The starting design was a helical minibinder of 85 residues, modelled against an ester cyclase from Alphaproteobacteria. Its third and fourth helices lay across a patch of target loops and the adjoining strands.

Starting binder: MSELEAFLETDSPAAKRLREVLDSIDEGEEPSDEELPEVAVSVIKHIRRELERAGESSEEAEERLSGTIESFKELVRRRKERRAQ

Target: MDGVCQQSEGHHRVPLFCCAGTRRPPVTPTEIVESFYADVWNHRDYDQARRIIAPDFRFRGSLDDERRGVEGFIDYNRGVHRALGDYTCTIREMIVDGGRVAAKMYFEGVHLDDFFGVPATGRTLHWMGAAFFEISDSQIQSLWVLGDIDGLKRQLGLTEAAWI

Structure prediction before any mutation:
Amino acid sequence: MDGVCQQSEGHHRVPLFCCAGTRRPPVTPTEIVESFYADVWNHRDYDQARRIIAPDFRFRGSLDDERRGVEGFIDYNRGVHRALGDYTCTIREMIVDGGRVAAKMYFEGVHLDDFFGVPATGRTLHWMGAAFFEISDSQIQSLWVLGDIDGLKRQLGLTEAAWI
Amino acid sequence: MSELEAFLETDSPAAKRLREVLDSIDEGEEPSDEELPEVAVSVIKHIRRELERAGESSEEAEERLSGTIESFKELVRRRKERRAQ
């Protein structure tokens, strides 16, 4: 494909192109977060995960599940993909302040296995979340995610919350 | 015969993919963590499309899809068990 390099903020699914048919490694916080979702989550590129995630990575997921290190994160990633087929993470908004990034996220996938204790339904589940990254030395040092778990549980039929 | 077993006899691309995976299992191969979910989604999407074309309600379709996923898992499990014997 051509020697045209394209970088575009605000687009979901923007590939990182570099001239001469090689891709530049992500360097900026924006590029790292884009690669984390596009390459690591959406394409399950675990070699890239090991490049852009710090060895002492601290990860807190929306289910209070804490993982340490890149390998702990990869195990988590595999579990999500087992439960949710065609699982896709889309960046809706991103705010960057130096090495800190906040992202408004959209998640979706097909419910194929136990998820929140609910057996597979075949439904396409979708929910929003907020992800907060700390990035230094071109690697993700920590990630904290809070998801719309109440909305997700309603799709699964789990709870009639007492909200009225 | 389950709806999934009847589906397996069709010429649809999803059915062909599922048959190929099952044949591989019979021959001693282990499907990857990526391959099985992809095939499952392909089967679900195909069956959902057929149910929508037939005019089923969303609720009716969801009940049928839940059963389809369970049948899919059972079919794969039984093929692996036969191979292990």
């Amino acid at each position: 494909m051509d020697g045209v390099c394209q970088q575009s903020e605000g687009h979901h699914r923007v590939p990182l192109f570099c001239c001469a048919g090689t891709r530049r490694p992500p360097v900026t916080p924006t590029e790292i977060v884009e690669s984390f979702y596009a390459d690591v989550w959406n394409h399950r590129d675990y070699d890239q995960a090991r490049r852009i995630i710090a060895p002492d990575f601290r990860f807190r997921g929306s289910l209070d599940d804490e993982r340490r290190g890149v390998e702990g994160f990869i195990d988590y990633n595999r579990g999500v993909h087992r439960a949710l087929g065609d699982y896709t993470c889309t960046i809706r908004e991103m705010i960057v302040d130096g090495g800190r990034v906040a992202a408004k996220m959209y998640f979706e996938g097909v419910h194929l296995d136990d998820f929140f204790g609910v057996p597979a339904t075949g439904r396409t589940l979708h929910w929003m979340g907020a992800a907060f990254f700390e990035i230094s030395d071109s690697q993700i040092q920590s990630l904290w995610v809070l998801g719309d778990i109440d909305g997700l549980k309603r799709q699964l039929g789990l709870t009639e919350a007492a909200w009225i | 015969m389950s709806e999934l077993e009847a589906f397996l006899e069709t010429d649809s691309p999803a059915a062909k993919r599922l048959r190929e995976v099952l044949d591989s299992i019979d021959e001693g191969e282990e499907p990857s963590d990526e391959e099985l979910p992809e095939v499952a989604v392909s089967v679900i999407k195909h069956i959902r499309r057929e149910l929508e074309r037939a005019g089923e309600s969303s609720e009716e379709a969801e009940e049928r899809l839940s059963g389809t996923i369970e049948s899919f898992k059972e079919l794969v499990r039984r093929r692996k068990e036969r191979r292990a014997q």

On helix 3, binder Ala40 and Val41 met target Leu112, while helix 4 followed the target stretch from Ala120 to Arg123. Salt bridges and hydrogen bonds accompanied this packing. Every structure and outcome here reflects a computed view of the interface, not a laboratory measurement. Each round edited the best binder so far, called the baseline.

Round 1 put isoleucine in place of Val41, glycine in place of Arg48 and threonine in place of Ser66. The valine had nestled among target Gly85, Asp86, Val110 and Leu112, while the arginine and serine had hydrogen-bonded to the target backbone at Gly122 and Ala120. Predicted binding was judged far worse, and no reliable pose emerged. Glycine removed a bonding side chain and tends to loosen helices, but crowding by the other edits may also have mattered.

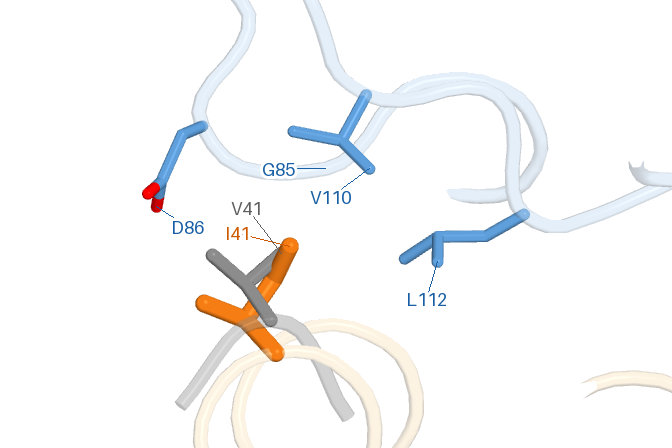
Isoleucine (orange) in place of binder Val41 (gray), with target Gly85, Asp86, Val110 and Leu112 (blue). Throughout, dashed lines are the polar contacts of just the one model drawn; the text counts only contacts that most of the models share.

Round 2 tried glutamine in place of Ala40, arginine in place of Lys45 and methionine in place of Lys73. The alanine had touched target Leu112, and the lysines had paired with target Asp86 and Asp113 respectively, the latter lysine also bonding to the Leu112 backbone. The prediction placed this variant below the baseline. Glutamine and arginine kept their predecessors' partners, but methionine held none, making it the likeliest cause.

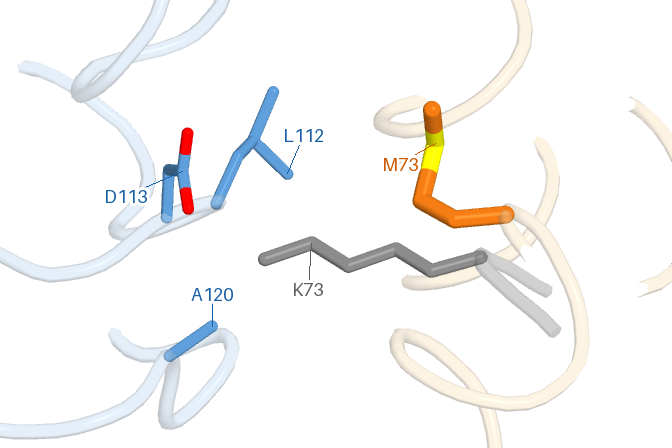
Methionine in place of Lys73, near target Leu112, Asp113 and Ala120.

Round 3 introduced alanine in place of Glu34, methionine in place of Ile44 and phenylalanine in place of Ile69. On the target, the first had rested against Arg44, the second had grazed Val110, Leu112 and Gly122, and the third had met Ala120. The variant was predicted to bind far more loosely. Alanine lost contact, methionine met target Gly122, and phenylalanine spread over target Leu112 and Ala120 through Gly122. Although binder Lys45 gained packing, Ala40 lost its contact and Arg48 and Ser66 their hydrogen bonds, suggesting that added bulk displaced them.

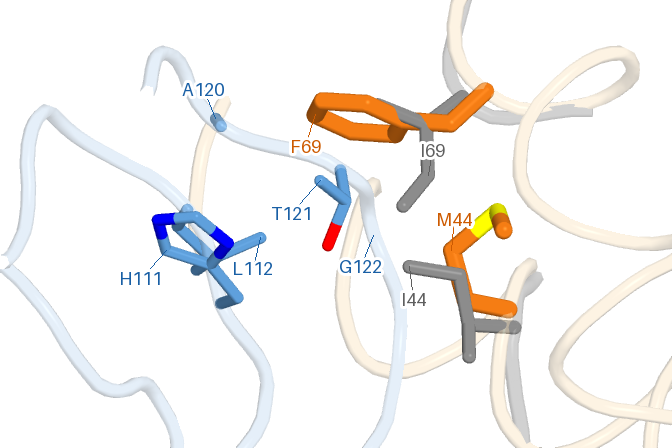
Phenylalanine in place of Ile69 and methionine in place of Ile44, near target Leu112 and Ala120 through Gly122, with the old binder laid onto the new pose.

Round 4 put glutamate in place of Asp33, lysine in place of Pro37 and alanine in place of Lys45. The aspartate had brushed target Arg44 and Arg78, the proline had brushed target His81 and Leu112, and the lysine had paired with target Asp86. Together the edits conferred greatly diminished predicted binding. The binder could not be placed with confidence, perhaps because a salt bridge was removed and a positive charge arrived near target arginines.

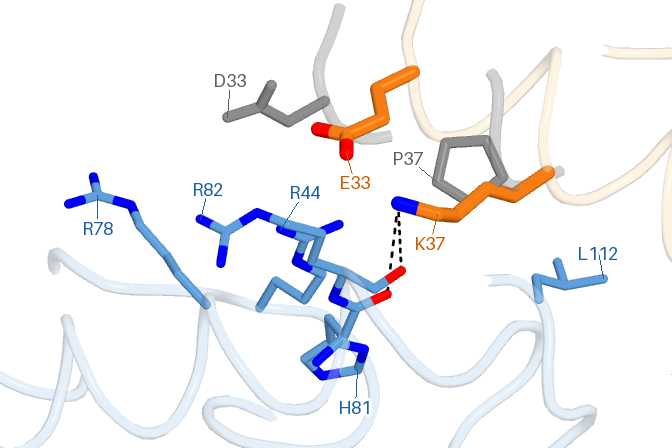
Lysine in place of Pro37 and glutamate in place of Asp33, near target Arg44, Arg78, His81, Arg82 and Leu112.

Round 5 tested tyrosine in place of Glu34, which had leaned on target Arg44, and valine in place of Ser66, which had bonded to the target Ala120 backbone. The pair was predicted to hinder binding. Tyrosine still met target Arg44, and valine touched target Thr121. Valine has no hydroxyl, so the missing hydrogen bond was a plausible cost.

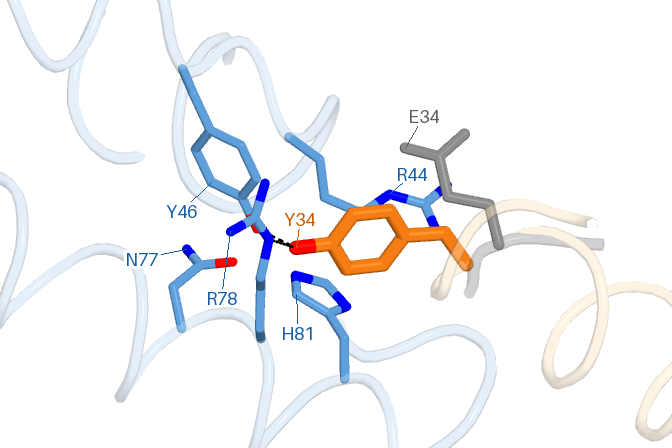
Tyrosine in place of Glu34, near target Arg44, Tyr46 and Arg78.

Round 6 used threonine in place of Ala40, beside target Leu112, and aspartate in place of Glu62, the salt-bridge partner of target Arg123. Modelled binding was impaired. Both new residues kept those interactions, so the contacts did not explain the decline.

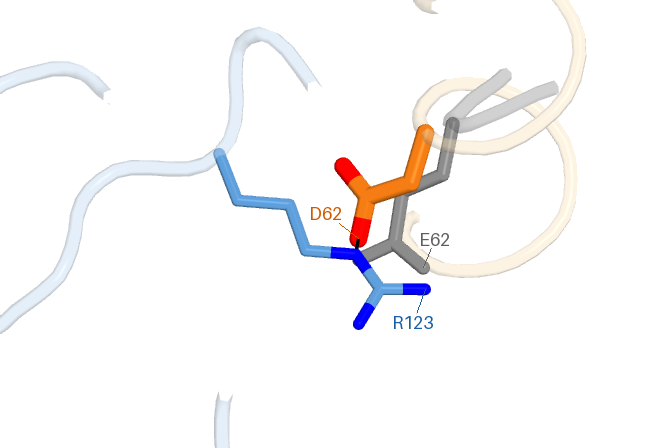
Aspartate in place of Glu62, beside target Arg123.

Round 7 put phenylalanine in place of Arg48 and alanine in place of Lys73. These had held the target backbone at Gly122 and Leu112 respectively, and the lysine had also paired with target Asp113. Computed binding was judged far worse, with no dependable pose. Neither new side chain can donate a hydrogen bond, so both helices probably lost an anchor.

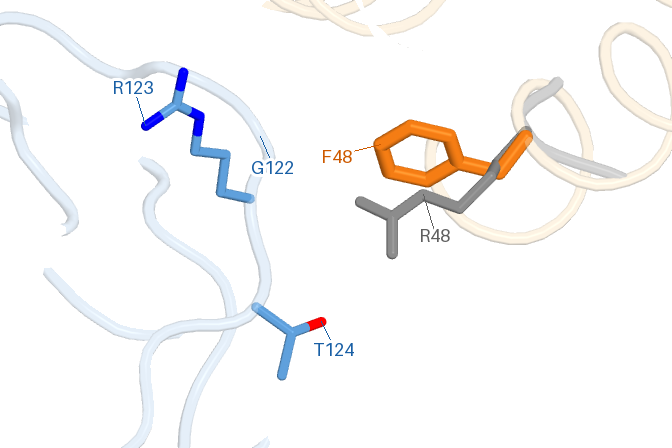
Phenylalanine in place of Arg48, laid onto the earlier pose near target Gly122, Arg123 and Thr124.

Round 8 introduced lysine in place of Leu65, which had skimmed target Thr121 and Gly122, and glutamate in place of Ile69, which had rested on target Ala120. The prediction put the variant far below the baseline and left its position uncertain. Burying charges on this nonpolar part of helix 4 would likely strip them of water with little compensation.

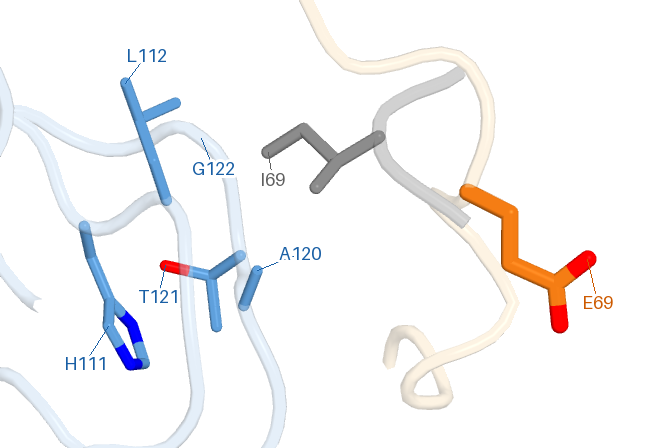
Glutamate in place of Ile69, near target Leu112 and Ala120 through Gly122.

Round 9 combined phenylalanine in place of Ala40, aspartate in place of Glu62 and asparagine in place of Lys73. Their target partners had been Leu112, Arg123, and Leu112 with Asp113, respectively. The variant was expected to bind far more loosely, and no convincing arrangement appeared. Asparagine lacks lysine's reach and charge, although its effect could not be separated from the others.

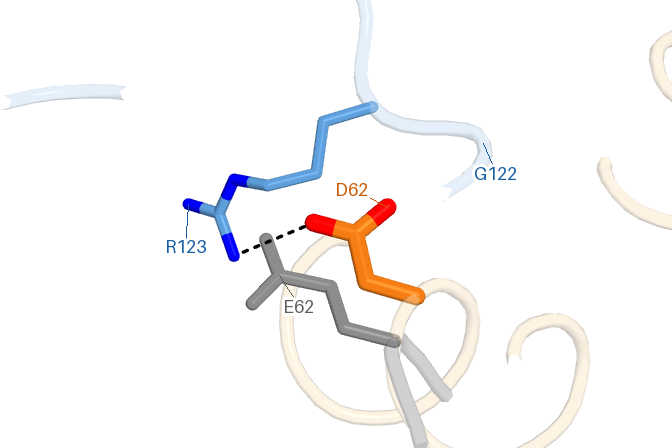
Aspartate in place of Glu62, near target Gly122 and Arg123.

Round 10 made one edit, arginine in place of Glu62, which had paired with target Arg123. This conferred sharply diminished predicted binding. The new arginine only grazed target Thr121 and the salt bridge was gone, consistent with attraction having become repulsion.

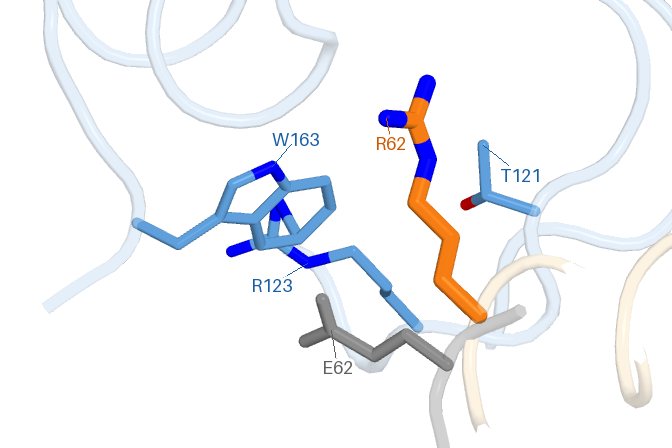
Arginine in place of Glu62, near target Thr121, Arg123 and Trp163.

Round 11 put tyrosine in place of Ala40, whose methyl group had touched target Leu112. The edit was predicted to hinder binding. Tyrosine met the same leucine, so the contacts offered no clear reason, though its rigid ring may have fitted awkwardly.

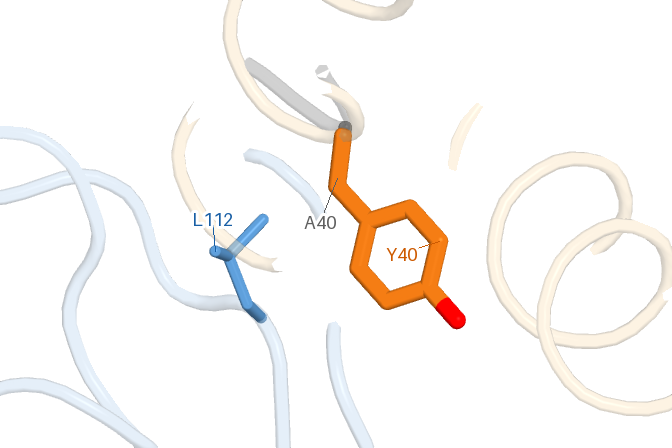
Tyrosine in place of Ala40, beside target Leu112.

Round 12 put leucine in place of Ala40, again opposite target Leu112. Modelled binding was improved, and this variant became the baseline. The partner was unchanged, but leucine probably covered it more fully than alanine, without the bulk of an aromatic ring or the polarity of glutamine and threonine.

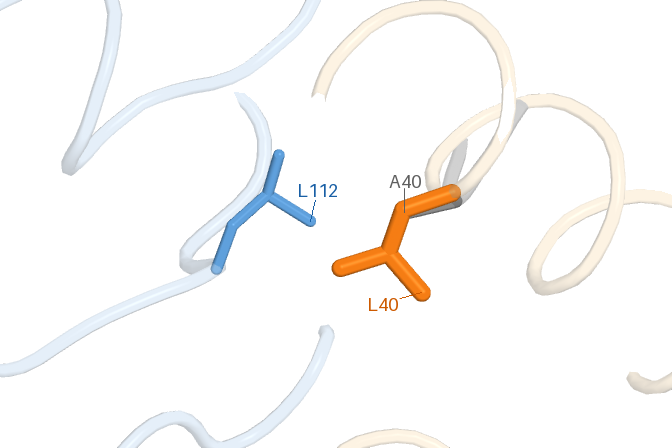
Leucine in place of Ala40, beside target Leu112.

Round 13 tried glutamate in place of Asp33 and asparagine in place of Pro37. In the new baseline, the aspartate formed salt bridges with target Arg44 and Arg78, while the proline lightly touched target His81 and Leu112. Predicted binding was judged better, and both edits were carried forward. Glutamate paired with target Arg82. Asparagine hydrogen-bonded to the target backbone at His81 and Arg82 and lay against Leu112, while binder Ile44 settled onto target Val110. The same glutamate had accompanied lysine in round 4, hinting that the amide's bonds mattered, although neither edit was tested alone.

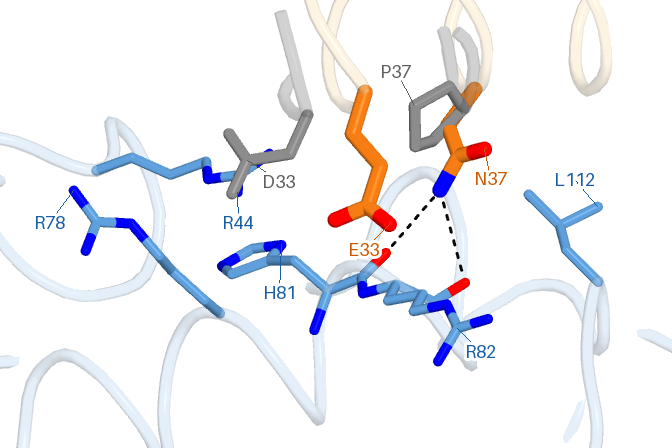
Asparagine in place of Pro37 and glutamate in place of Asp33, near target Arg44, Arg78, His81, Arg82 and Leu112.

Round 14 used lysine in place of Glu62, the partner of target Arg123, and histidine in place of Ile69, which now touched target Leu112 and Ala120. The prediction placed this variant far below the baseline, without a trustworthy pose. Charge repulsion and a polar ring in a nonpolar spot could each have contributed.

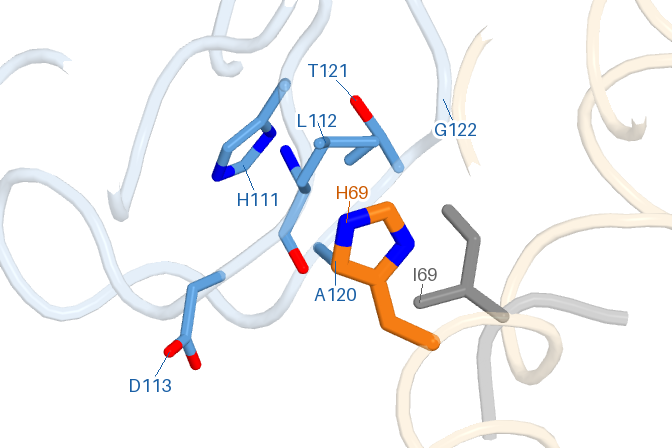
Histidine in place of Ile69, laid onto the earlier pose near target Leu112, Asp113 and Ala120.

Round 15 isolated methionine in place of Lys73, which had linked target Asp113 and the Leu112 backbone. The variant was predicted to bind far more loosely, and its placement became uncertain. Methionine offers similar length without the charged amino group, so that group was probably what the site needed.

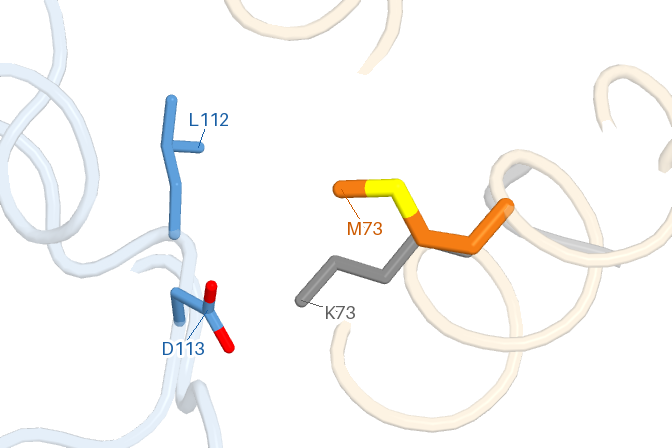
Methionine in place of Lys73, near target Leu112 and Asp113.

Round 16 introduced serine in place of Glu38, glutamate in place of Ser58 and valine in place of Glu62. Only Glu62 had held a steady partner, target Arg123. The edits conferred improved predicted binding, and all entered the baseline. Serine made no lasting contact, but binder Glu58 took over the salt bridge from one helical turn away. Valine rested against target Thr121 and Arg123, and binder Leu65 closed onto target Gly122. Moving the charge apparently freed position 62 for nonpolar packing, though no edit could be credited alone.

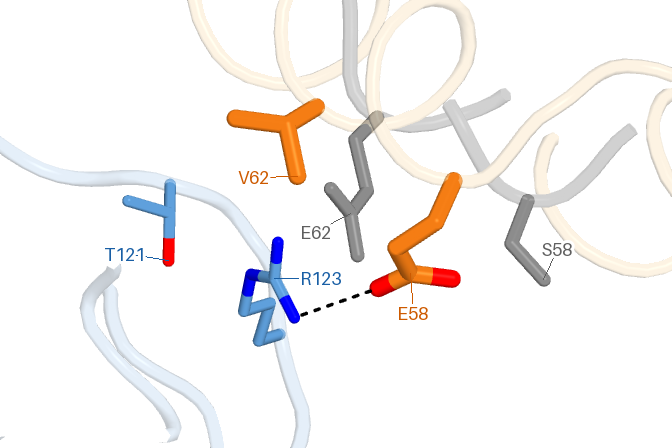
Valine in place of Glu62 and glutamate in place of Ser58, near target Thr121 and Arg123.

Round 17 tested aspartate in place of Glu34, by then only brushing target Arg44, and arginine in place of Ile69, which lay against target Leu112 and Ala120. The pair was predicted to hinder binding severely. The binder adopted a different pose, with aspartate paired to target Arg123 and arginine paired to target Asp86 while touching Val110. The original site probably could not accommodate arginine, and new salt bridges did not make up for the shift.

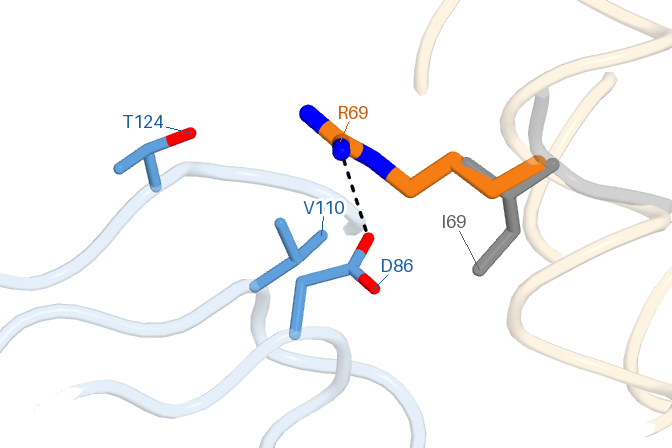
Arginine in place of Ile69, near target Asp86, Val110 and Thr124, with the old binder laid onto the new pose.

Round 18 put glutamate in place of the binder's own Arg82, a helix 4 residue with no stable target contact. Modelled binding was essentially unchanged, and the edit was not kept. Glutamate also found no partner, which likely explained why reversing the charge mattered so little.

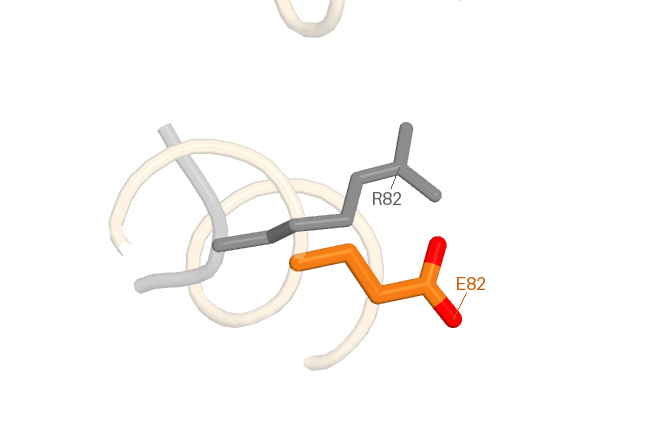
Glutamate in place of binder Arg82, with no target residue close enough to draw.

The best design was therefore the one from round 16, carrying Glu33, Asn37, Ser38, Leu40, Glu58 and Val62. Its interface was modelled with confidence, and its predicted binding was far better than that of the starting design.

Final binder: MSELEAFLETDSPAAKRLREVLDSIDEGEEPSEEELNSVLVSVIKHIRRELERAGESEEEAVERLSGTIESFKELVRRRKERRAQ

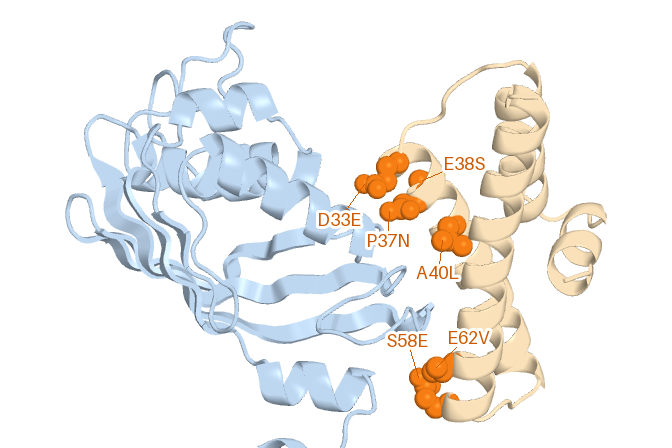
The final complex, with the target pale blue, the binder pale orange and the side chains that differ from the start as orange spheres.

Against this target, the predictions favored an aliphatic core. Binder Leu40, Val41, Ile44, Leu65 and Ile69 covered the surface formed by target Val110, Leu112, Ala120 and Gly122, with binder Val62 against target Thr121 and Arg123. Around that core they favored hydrogen-bond donors, with binder Asn37, Arg48, Ser66 and Lys73 reaching the target backbone at Arg82, Gly122, Ala120 and Leu112, respectively. They also favored complementary charges: binder Lys45 and Lys73 opposite target Asp86 and Asp113, and binder Glu33 and Glu58 beside target Arg82 and Arg123.

Single edits argued most clearly against removing the charge of binder Lys73, facing target Arg123 with a positive residue, or putting tyrosine at binder position 40. Combined edits suggested, less directly, avoiding charged or aromatic residues at binder position 69 and preserving the polar side chains of binder Lys45, Arg48 and Ser66.